# Substitutions in a nanobody directed at a titin-like protein

The target was a titin-like protein from Neoptera, possibly a single domain of it. All structures and effects on binding described here were predicted by computation rather than measured.

Target sequence: MANISVSAPEIQEVLPKVTPLKDIVVNEGQPAAFRAQVTGKPVPKVSWYREGALIPTSPDFQMSFEGTTASLVLNTTYEEDSGLFTLRAVNSAGQVESTARLTVKSKD

Starting nanobody (VHH) sequence: QVQLVESGGGLVQAGGSLRLSCAASGFTSSIKSTAWYRQAPGKEREWVAAIRYRDGVTKYADSVKGRFTISRDNAKNTVYLQMNSLKPEDTAVYYCYVYSGGFYWGQGTQVTVSA

A model of the two together, with the target as the first chain:
């Protein structure tokens, strides 16, 4: 019984890669944005977490993934927004995360 | 202990109105925004309306714009959703959501709109 060679797929799966998020320090009321380059094959799906909780779709947290850039924008920050933010990228080959801290300083 | 208690759901004929309430208590951080979400059977939970407390800005999903109004009563720590001109496709469990240092959800109230 000869092995039947199956032609290689034209596109191989590639584990997601995420550029590291950077810590952000802003004054309360200022905007803040996390951005990362996200690549992989198939194109990964991205999710954002704050302190371990999935950030719900809402006007408070504007999330987008355009081209290879995943973005999370807070148009107006509160001191209570401070904490750890995580971007998770997942495809059929696996997942990768990057975590960074937002620090929102009080006005006084 | 944080509590969100929704009320005001029920059965209503198409074209009718309902007013949902969400009473919030036990928050140690100030409430920054509140919202309503809904989930129809077999569908994912979707955002419906939100109000940001800092500036009072409201936003609505396109499917409810002009029919639903979100409002708040800060003295009672209560958010409302006035739902007018209801359609059968508005049938869902409606959930109150609060952003206050974290993400908080109520248990939901059923709204059923009959044809």
């Amino acid at each position: 019984m000869a092995n039947i060679s199956v032609s290689a797929p034209e596109i191989q799966e590639v584990l997601p890669k995420v550029t590291p998020l950077k810590d952000i320090v802003v004054n309360e009321g200022q905007p803040a944005a996390f951005r990362a380059q996200v690549t992989g094959k198939p194109v990964p799906k991205v999710s954002w977490y704050r302190e371990g909780a999935l950030i719900p779709t809402s006007p408070d947290f504007q999330m987008s993934f355009e081209g290879t850039t995943a973005s999370l924008v807070l148009n107006t920050t509160y001191e209570e927004d401070s904490g750890l933010f995580t971007l998770r990228a997942v495809n059929s080959a696996g997942q990768v995360e990057s975590t960074a801290r937002l620090t929102v300083k009080s006005k006084d | 202990q944080v509590q969100l208690v929704e009320s005001g759901g029920g059965l209503v004929q198409a074209g009718g109105s309902l007013r949902l309430s969400c009473a919030a208590s036990g928050f140690t951080s100030s409430i920054k925004s509140t919202a309503w979400y809904r989930q129809a059977p077999g569908k994912e939970r979707e955002w419906v309306a939100a109000i940001r407390y800092r500036d009072g800005v409201t936003k609505y999903a396109d499917s409810v714009k002009g029919r639903f109004t979100i409002s708040r009563d800060n003295a009672k720590n209560t958010v409302y959703l006035q739902m007018n001109s209801l359609k059968p496709e508005d049938t869902a469990v409606y959930y109150c959501y609060v952003y206050s240092g974290g993400f908080y959800w109520g248990q939901g109230t059923q709204v059923t709109v009959s044809a």

The target site consisted mainly of a loop running from Ala53 to Phe61, the strand residue Arg50, and a second loop, Thr76 to Tyr78, leading into the acidic helical turn Glu79 to Asp81. The starting binder met it with all three CDRs and several framework residues. Numbering is sequential along each chain and follows no antibody scheme. Each variant was made from, and compared with, the best design so far, called the working design.

## K32D + R54N

This pair was predicted to be deleterious. In CDR1, Lys32 had lain against target Tyr78 and formed a salt bridge with Glu80. Aspartate instead placed a negative charge near target Glu80 and Asp81, which probably repelled it. In CDR2, Asn54 kept the arginine's contact with target Tyr78, although its share of the loss was not isolated.

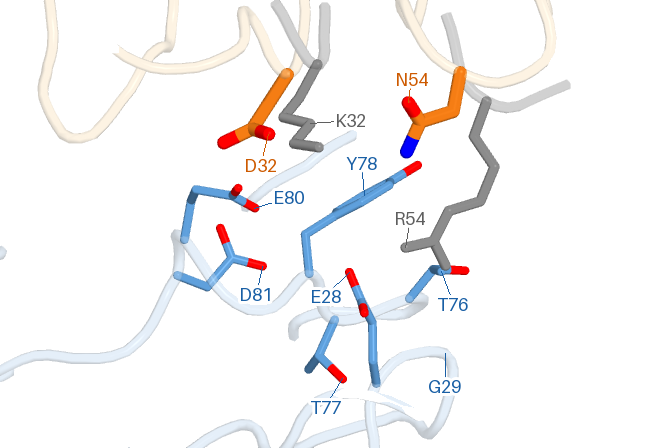
K32D + R54N near target Tyr78, Glu80 and Asp81, with old side chains in gray, new ones in orange and target residues in blue. Each close-up shows one of several predicted models, with close polar atoms joined by dashes; the description keeps to bonds found in a majority of the models.

## S33P

Proline at CDR1 position 33 came out far behind in the prediction. Ser33 had donated a hydrogen bond to target Asp60. The variant could not be placed reliably, but proline lacks the hydroxyl and restricts the backbone, and either could have mattered.

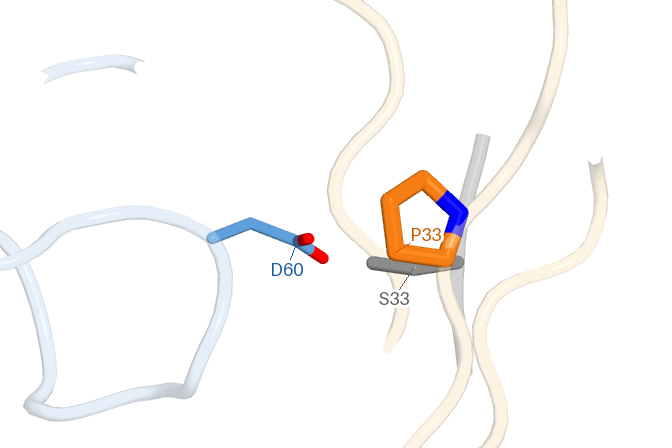
S33P beside target Asp60.

## R54L + F103I

This variant was expected to be a much weaker binder, and its binding mode was uncertain. Binder Arg54 had touched target Tyr78, while CDR3 Phe103 had rested against target Arg50, Ala53, Leu54, Ile55, Pro56 and Phe61. Isoleucine may have covered that largely nonpolar patch poorly, though the two substitutions could not be separated.

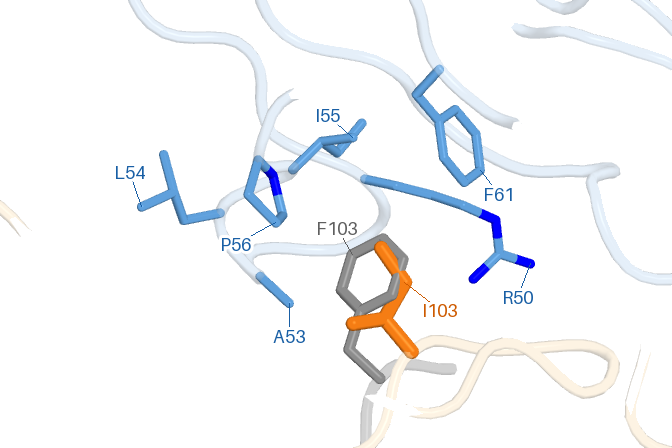
F103I with target Arg50, Ile55, Pro56 and Phe61.

## F103R

F103R alone was predicted to be strongly deleterious. No dependable complex emerged, but a flexible, charged side chain was plausibly a poor replacement for a ring lying against target Ile55, Pro56 and Phe61.

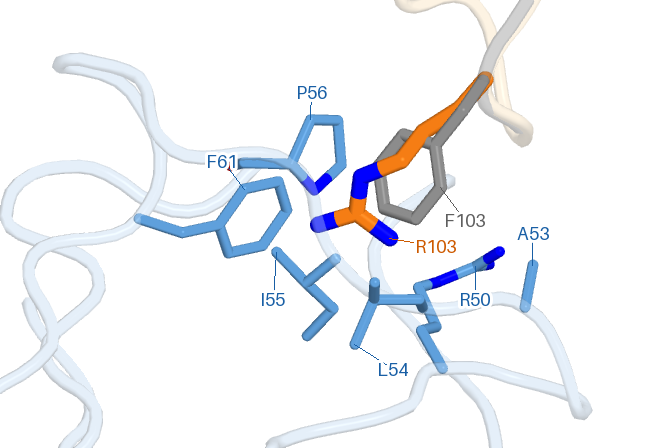
F103R laid onto the earlier design's pose, near target Ile55, Pro56 and Phe61.

## K32Q

K32Q came out ahead in the prediction and became the working design. Gln32 stayed against target Tyr78 and Glu80, exchanging the salt bridge for a hydrogen bond to Asp81. Binder Arg54 now paired with target Glu80, so the gain may have come from engaging both acidic residues.

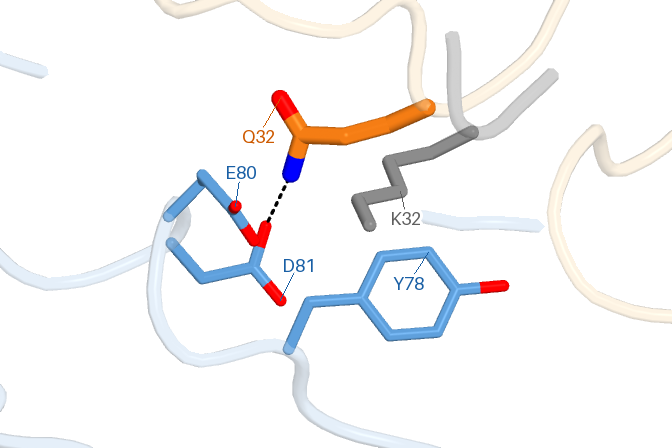
K32Q with target Tyr78, Glu80 and Asp81.

## Q32M + G101W

Together, these substitutions were predicted to be beneficial, and both were carried forward. Met32 retained contact with target Tyr78 and Glu80 but lost the bond to Asp81. In CDR3, Trp101 preserved the glycine's backbone hydrogen bond to target Arg50 and also reached Glu51. The added surface may have outweighed the lost bond, but neither change was tested alone.

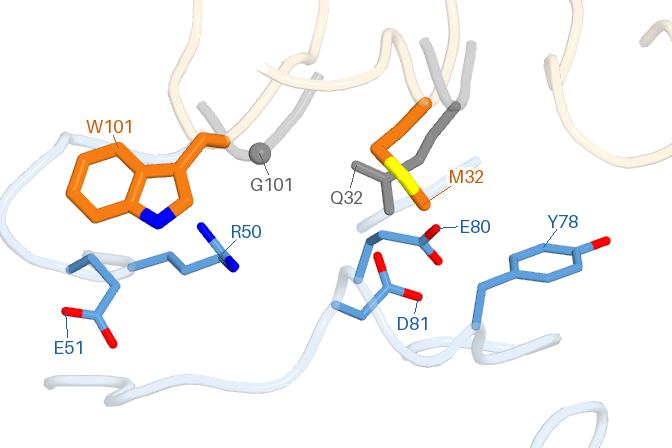
Q32M + G101W with target Arg50, Glu51, Tyr78, Glu80 and Asp81.

## M32K + G102K

The two lysines were expected to give a much weaker binder. Met32 had contacted target Tyr78 and Glu80, whereas CDR3 Gly102 had no consistent partner. Losing glycine's flexibility might have disturbed the loop, but without a reliable structure the contacts offered no explanation.

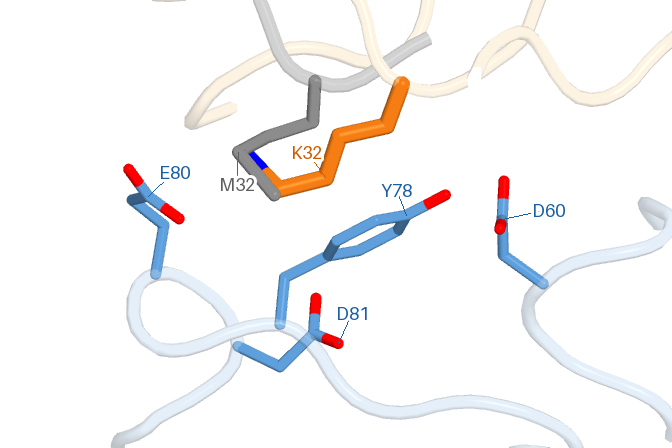
M32K near target Asp60, Tyr78, Glu80 and Asp81.

## S33T + Y99N

This combination fell far behind in the prediction and could not be positioned with confidence. Binder Ser33 had bonded to target Asp60, and CDR3 Tyr99 had lain against target Phe61 while hydrogen bonding to Asp81. Threonine retained a hydroxyl, making removal of the aromatic ring the more drastic chemical change.

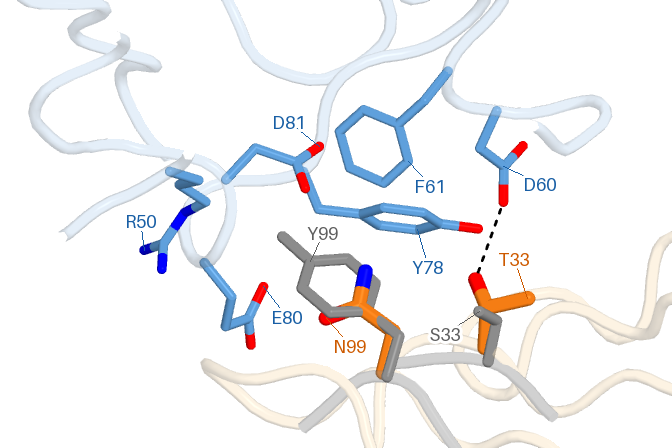
S33T + Y99N near target Asp60, Phe61 and Asp81.

## Y99N

On its own, Y99N was predicted to be strongly deleterious, so it could have accounted for the preceding loss. The complex was again uncertain. Asparagine was probably too short to reach both target Phe61 and Asp81.

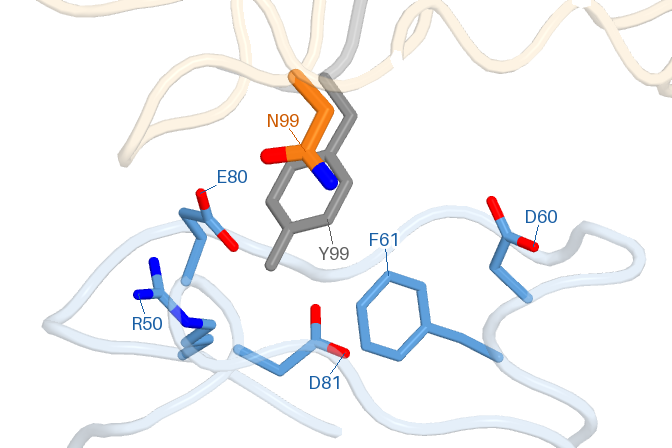
Y99N with target Arg50, Phe61 and Asp81.

## M32K + S33T

This variant was expected to be a stronger binder and became the working design. Like methionine, Lys32 touched target Tyr78 and Glu80, but it added salt bridges to Asp60 and Asp81 and a hydrogen bond to the Thr76 backbone. Thr33 kept the bond to target Asp60 and also packed against it.

Elsewhere, binder Ser30 gained a hydrogen bond to target Glu80, and framework Tyr37 gained contact with target Pro56. Binder Arg52 lost its salt bridge to target Asp60 and its packing against Tyr78, and Trp101 left target Glu51. The starting design's lysine had paired with Glu80 instead, suggesting that the value of Lys32 depended on its neighbours.

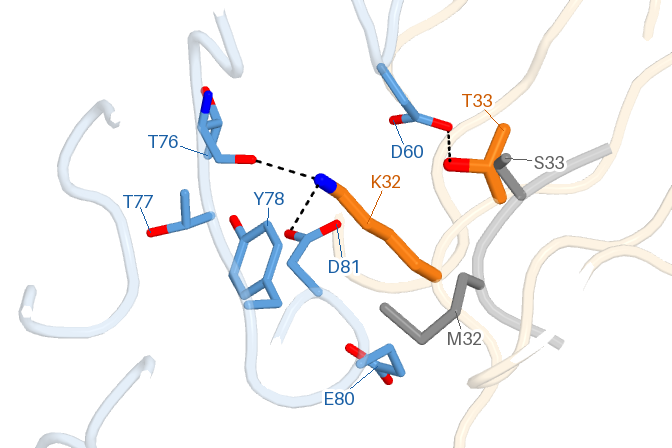
M32K + S33T with target Asp60, Thr76, Tyr78, Glu80 and Asp81.

## T33N + W101H

The prediction put this pair far behind. Asn33 still bonded to target Asp60, and His101 to target Arg50 through its own backbone. However, the threonine's packing against Asp60 and the tryptophan's against target Glu79 and Glu80 disappeared, as did the links from binder Ser30 to Glu80 and Lys32 to Asp60. Preserving hydrogen bonds at the substituted positions was apparently insufficient.

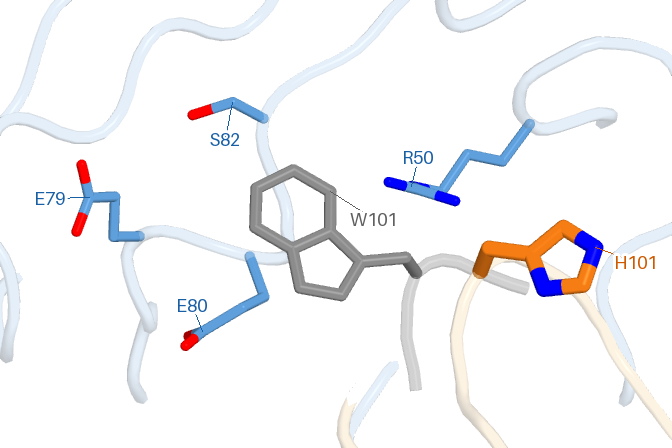
W101H with target Arg50, Glu79 and Glu80.

## I31L + Y99K

These substitutions were predicted to be highly deleterious. CDR1 Ile31 had only grazed target Glu80, and leucine made no lasting contact. Tyr99 had packed against target Arg50, Phe61 and Asp81, with hydrogen bonds to Arg50, Asp81 and the Glu80 backbone. Lys99 kept the Phe61 contact and formed a salt bridge with Asp81, which seemingly could not replace that network. Binder Ser30 and Lys32 also lost polar contacts.

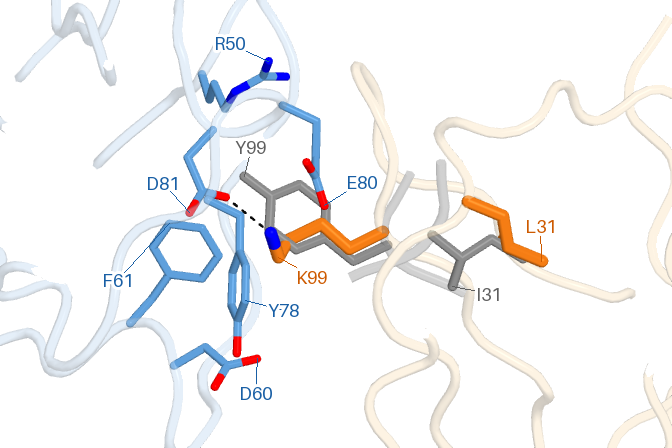
I31L + Y99K near target Arg50, Phe61, Glu80 and Asp81.

## R54S + Y99N

A much weaker binder was expected from this pair, which yielded no trustworthy complex. It removed both the Tyr99 network and the arginine that had engaged target Tyr78 and Glu80. The result agreed with that of Y99N alone and revealed little about Ser54.

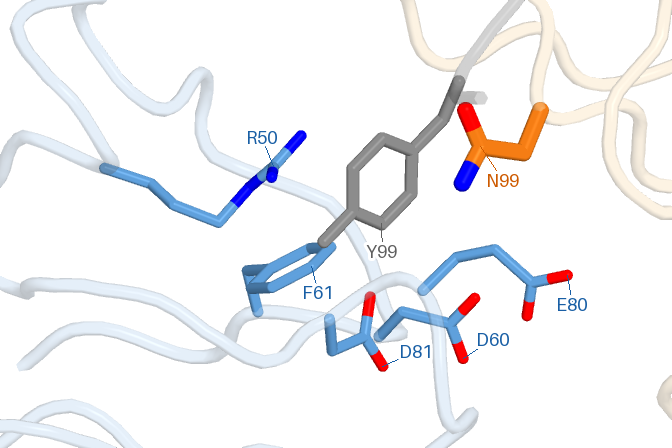
Y99N near target Arg50, Phe61, Glu80 and Asp81.

## F103Y

Although it added only a hydroxyl, F103Y came out far behind in the prediction. Phe103 had contacted target Arg50, Ala53, Ile55, Pro56 and Phe61. The variant's placement was uncertain, but this patch may have offered neither room nor a partner for the polar group.

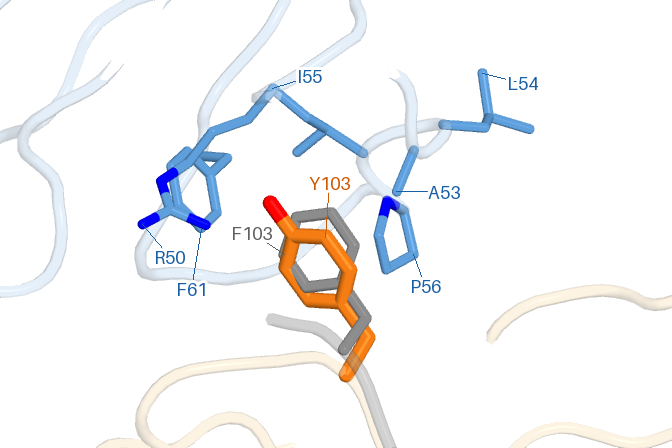
F103Y with target Arg50, Ala53, Ile55, Pro56 and Phe61.

## I31H + F103I

This pair was predicted to be deleterious. His31, like isoleucine, merely brushed target Glu80. Ile103 retained target Ala53 and Ile55 but lost Arg50, Pro56 and Phe61, and binder Tyr99 lost its bond to the target Glu80 backbone. Reduced coverage at position 103 was the likelier cause, though it was not isolated.

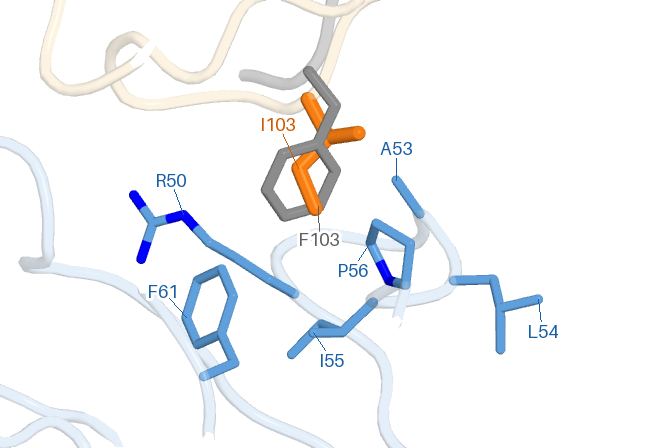
F103I beside target Ala53, Ile55, Pro56 and Phe61.

## T33G + R52V

The variant with these smaller residues was expected to bind much more weakly. Gly33 gave up both the hydrogen bond and the packing with target Asp60, and binder Lys32 lost its bridge to Asp60 while gaining one to Glu80. CDR2 position 52 made only marginal contacts before and after, so the looser hold on Asp60 was a plausible explanation.

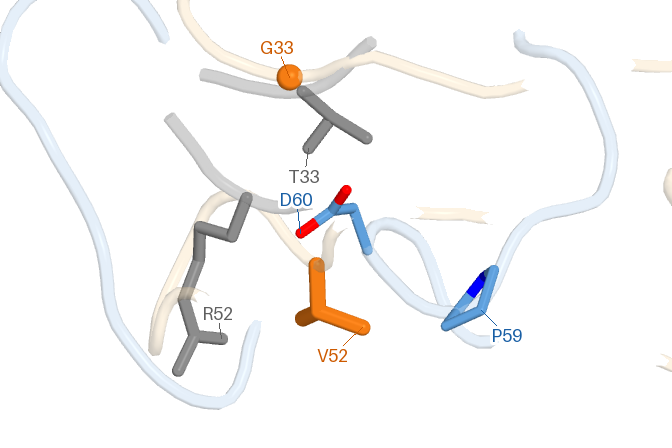
T33G + R52V near target Pro59 and Asp60, with the old binder laid onto the new pose.

## R54E

This charge reversal was predicted to be strongly deleterious. Binder Arg54 had rested on target Tyr78 and paired with Glu80, whereas glutamate lost the salt bridge and scarcely reached the ring. Binder Lys32 also lost its bond to target Thr76. Repulsion from the acidic turn probably contributed.

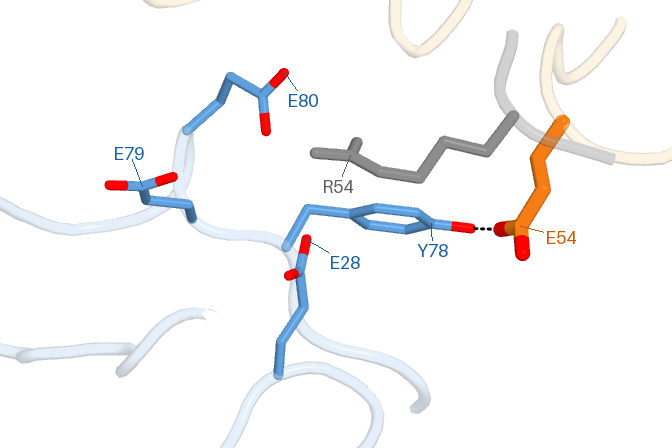
R54E with target Glu28, Tyr78, Glu79 and Glu80.

## F103Q

F103Q trailed the working design by a wide margin in the prediction. Gln103 formed a hydrogen bond to the target Ala53 backbone but reproduced none of the ring's packing, and binder Lys32 lost its polar links to target Asp60 and Thr76. The new bond appeared to be poor compensation for the nonpolar contact.

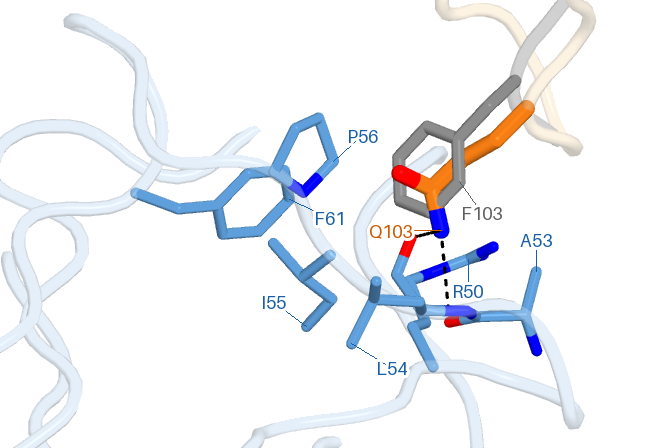
F103Q with target Ala53, Ile55, Pro56 and Phe61.

## R54P + G102Y

This variant was expected to be a far weaker binder. Pro54 still touched target Tyr78 but could not form the salt bridge to Glu80. Tyr102 found no stable partner where glycine had grazed target Arg50. Binder Lys32 traded its bridge to target Asp60 for one to Glu80, from which binder Ser30 disengaged. Either substitution could have caused this rearrangement.

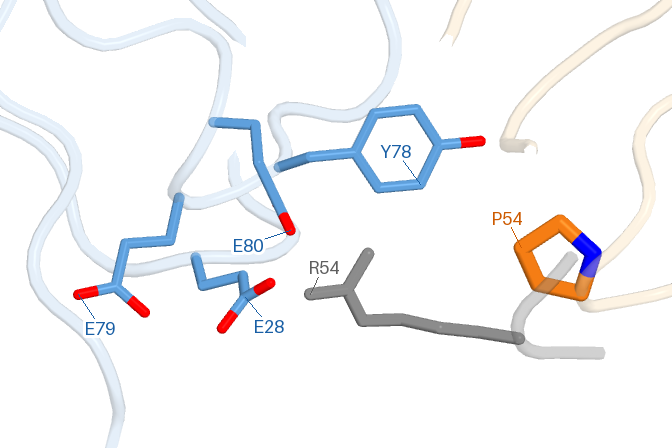
R54P near target Tyr78, Glu79 and Glu80.

## The final design and what the target favored

The best design was the M32K + S33T variant, which came out far ahead of the start in the prediction and had a confidently modelled interface. Because position 32 had returned to lysine, its net changes were S33T + G101W.

Final sequence: QVQLVESGGGLVQAGGSLRLSCAASGFTSSIKTTAWYRQAPGKEREWVAAIRYRDGVTKYADSVKGRFTISRDNAKNTVYLQMNSLKPEDTAVYYCYVYSWGFYWGQGTQVTVSA

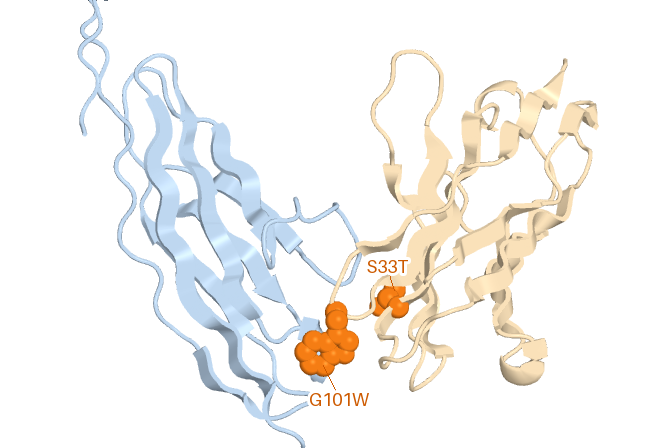
The final complex, with the target in pale blue, the binder in pale orange and the side chains that differ from the start as orange spheres.

The predictions favored a binder that covered the target's nonpolar loop with aromatic side chains. Phenylalanine was preferred at binder position 103, where arginine, glutamine and even tyrosine were each strongly deleterious, and both variants carrying isoleucine fell behind. Tyrosine suited position 99, probably because it combined packing on target Phe61 with hydrogen bonding to Arg50 and Asp81. Tryptophan at 101 added contact, although it was never tested alone. Binder Tyr37, Tyr97 and Trp105 met target Pro56, and binder Trp47, Ala50 and Lys59 met target Pro59, but none of these was varied.

Toward target Asp60, Glu80 and Asp81, the predictions favored hydrogen bond donors and well-placed positive charges: a small hydroxyl side chain at binder position 33, best as threonine together with Lys32, and arginine at 54. They argued against acidic residues facing this surface, against losing the hydroxyl at 33, and against trading the rings at 99 or 103 for an isolated salt bridge or hydrogen bond.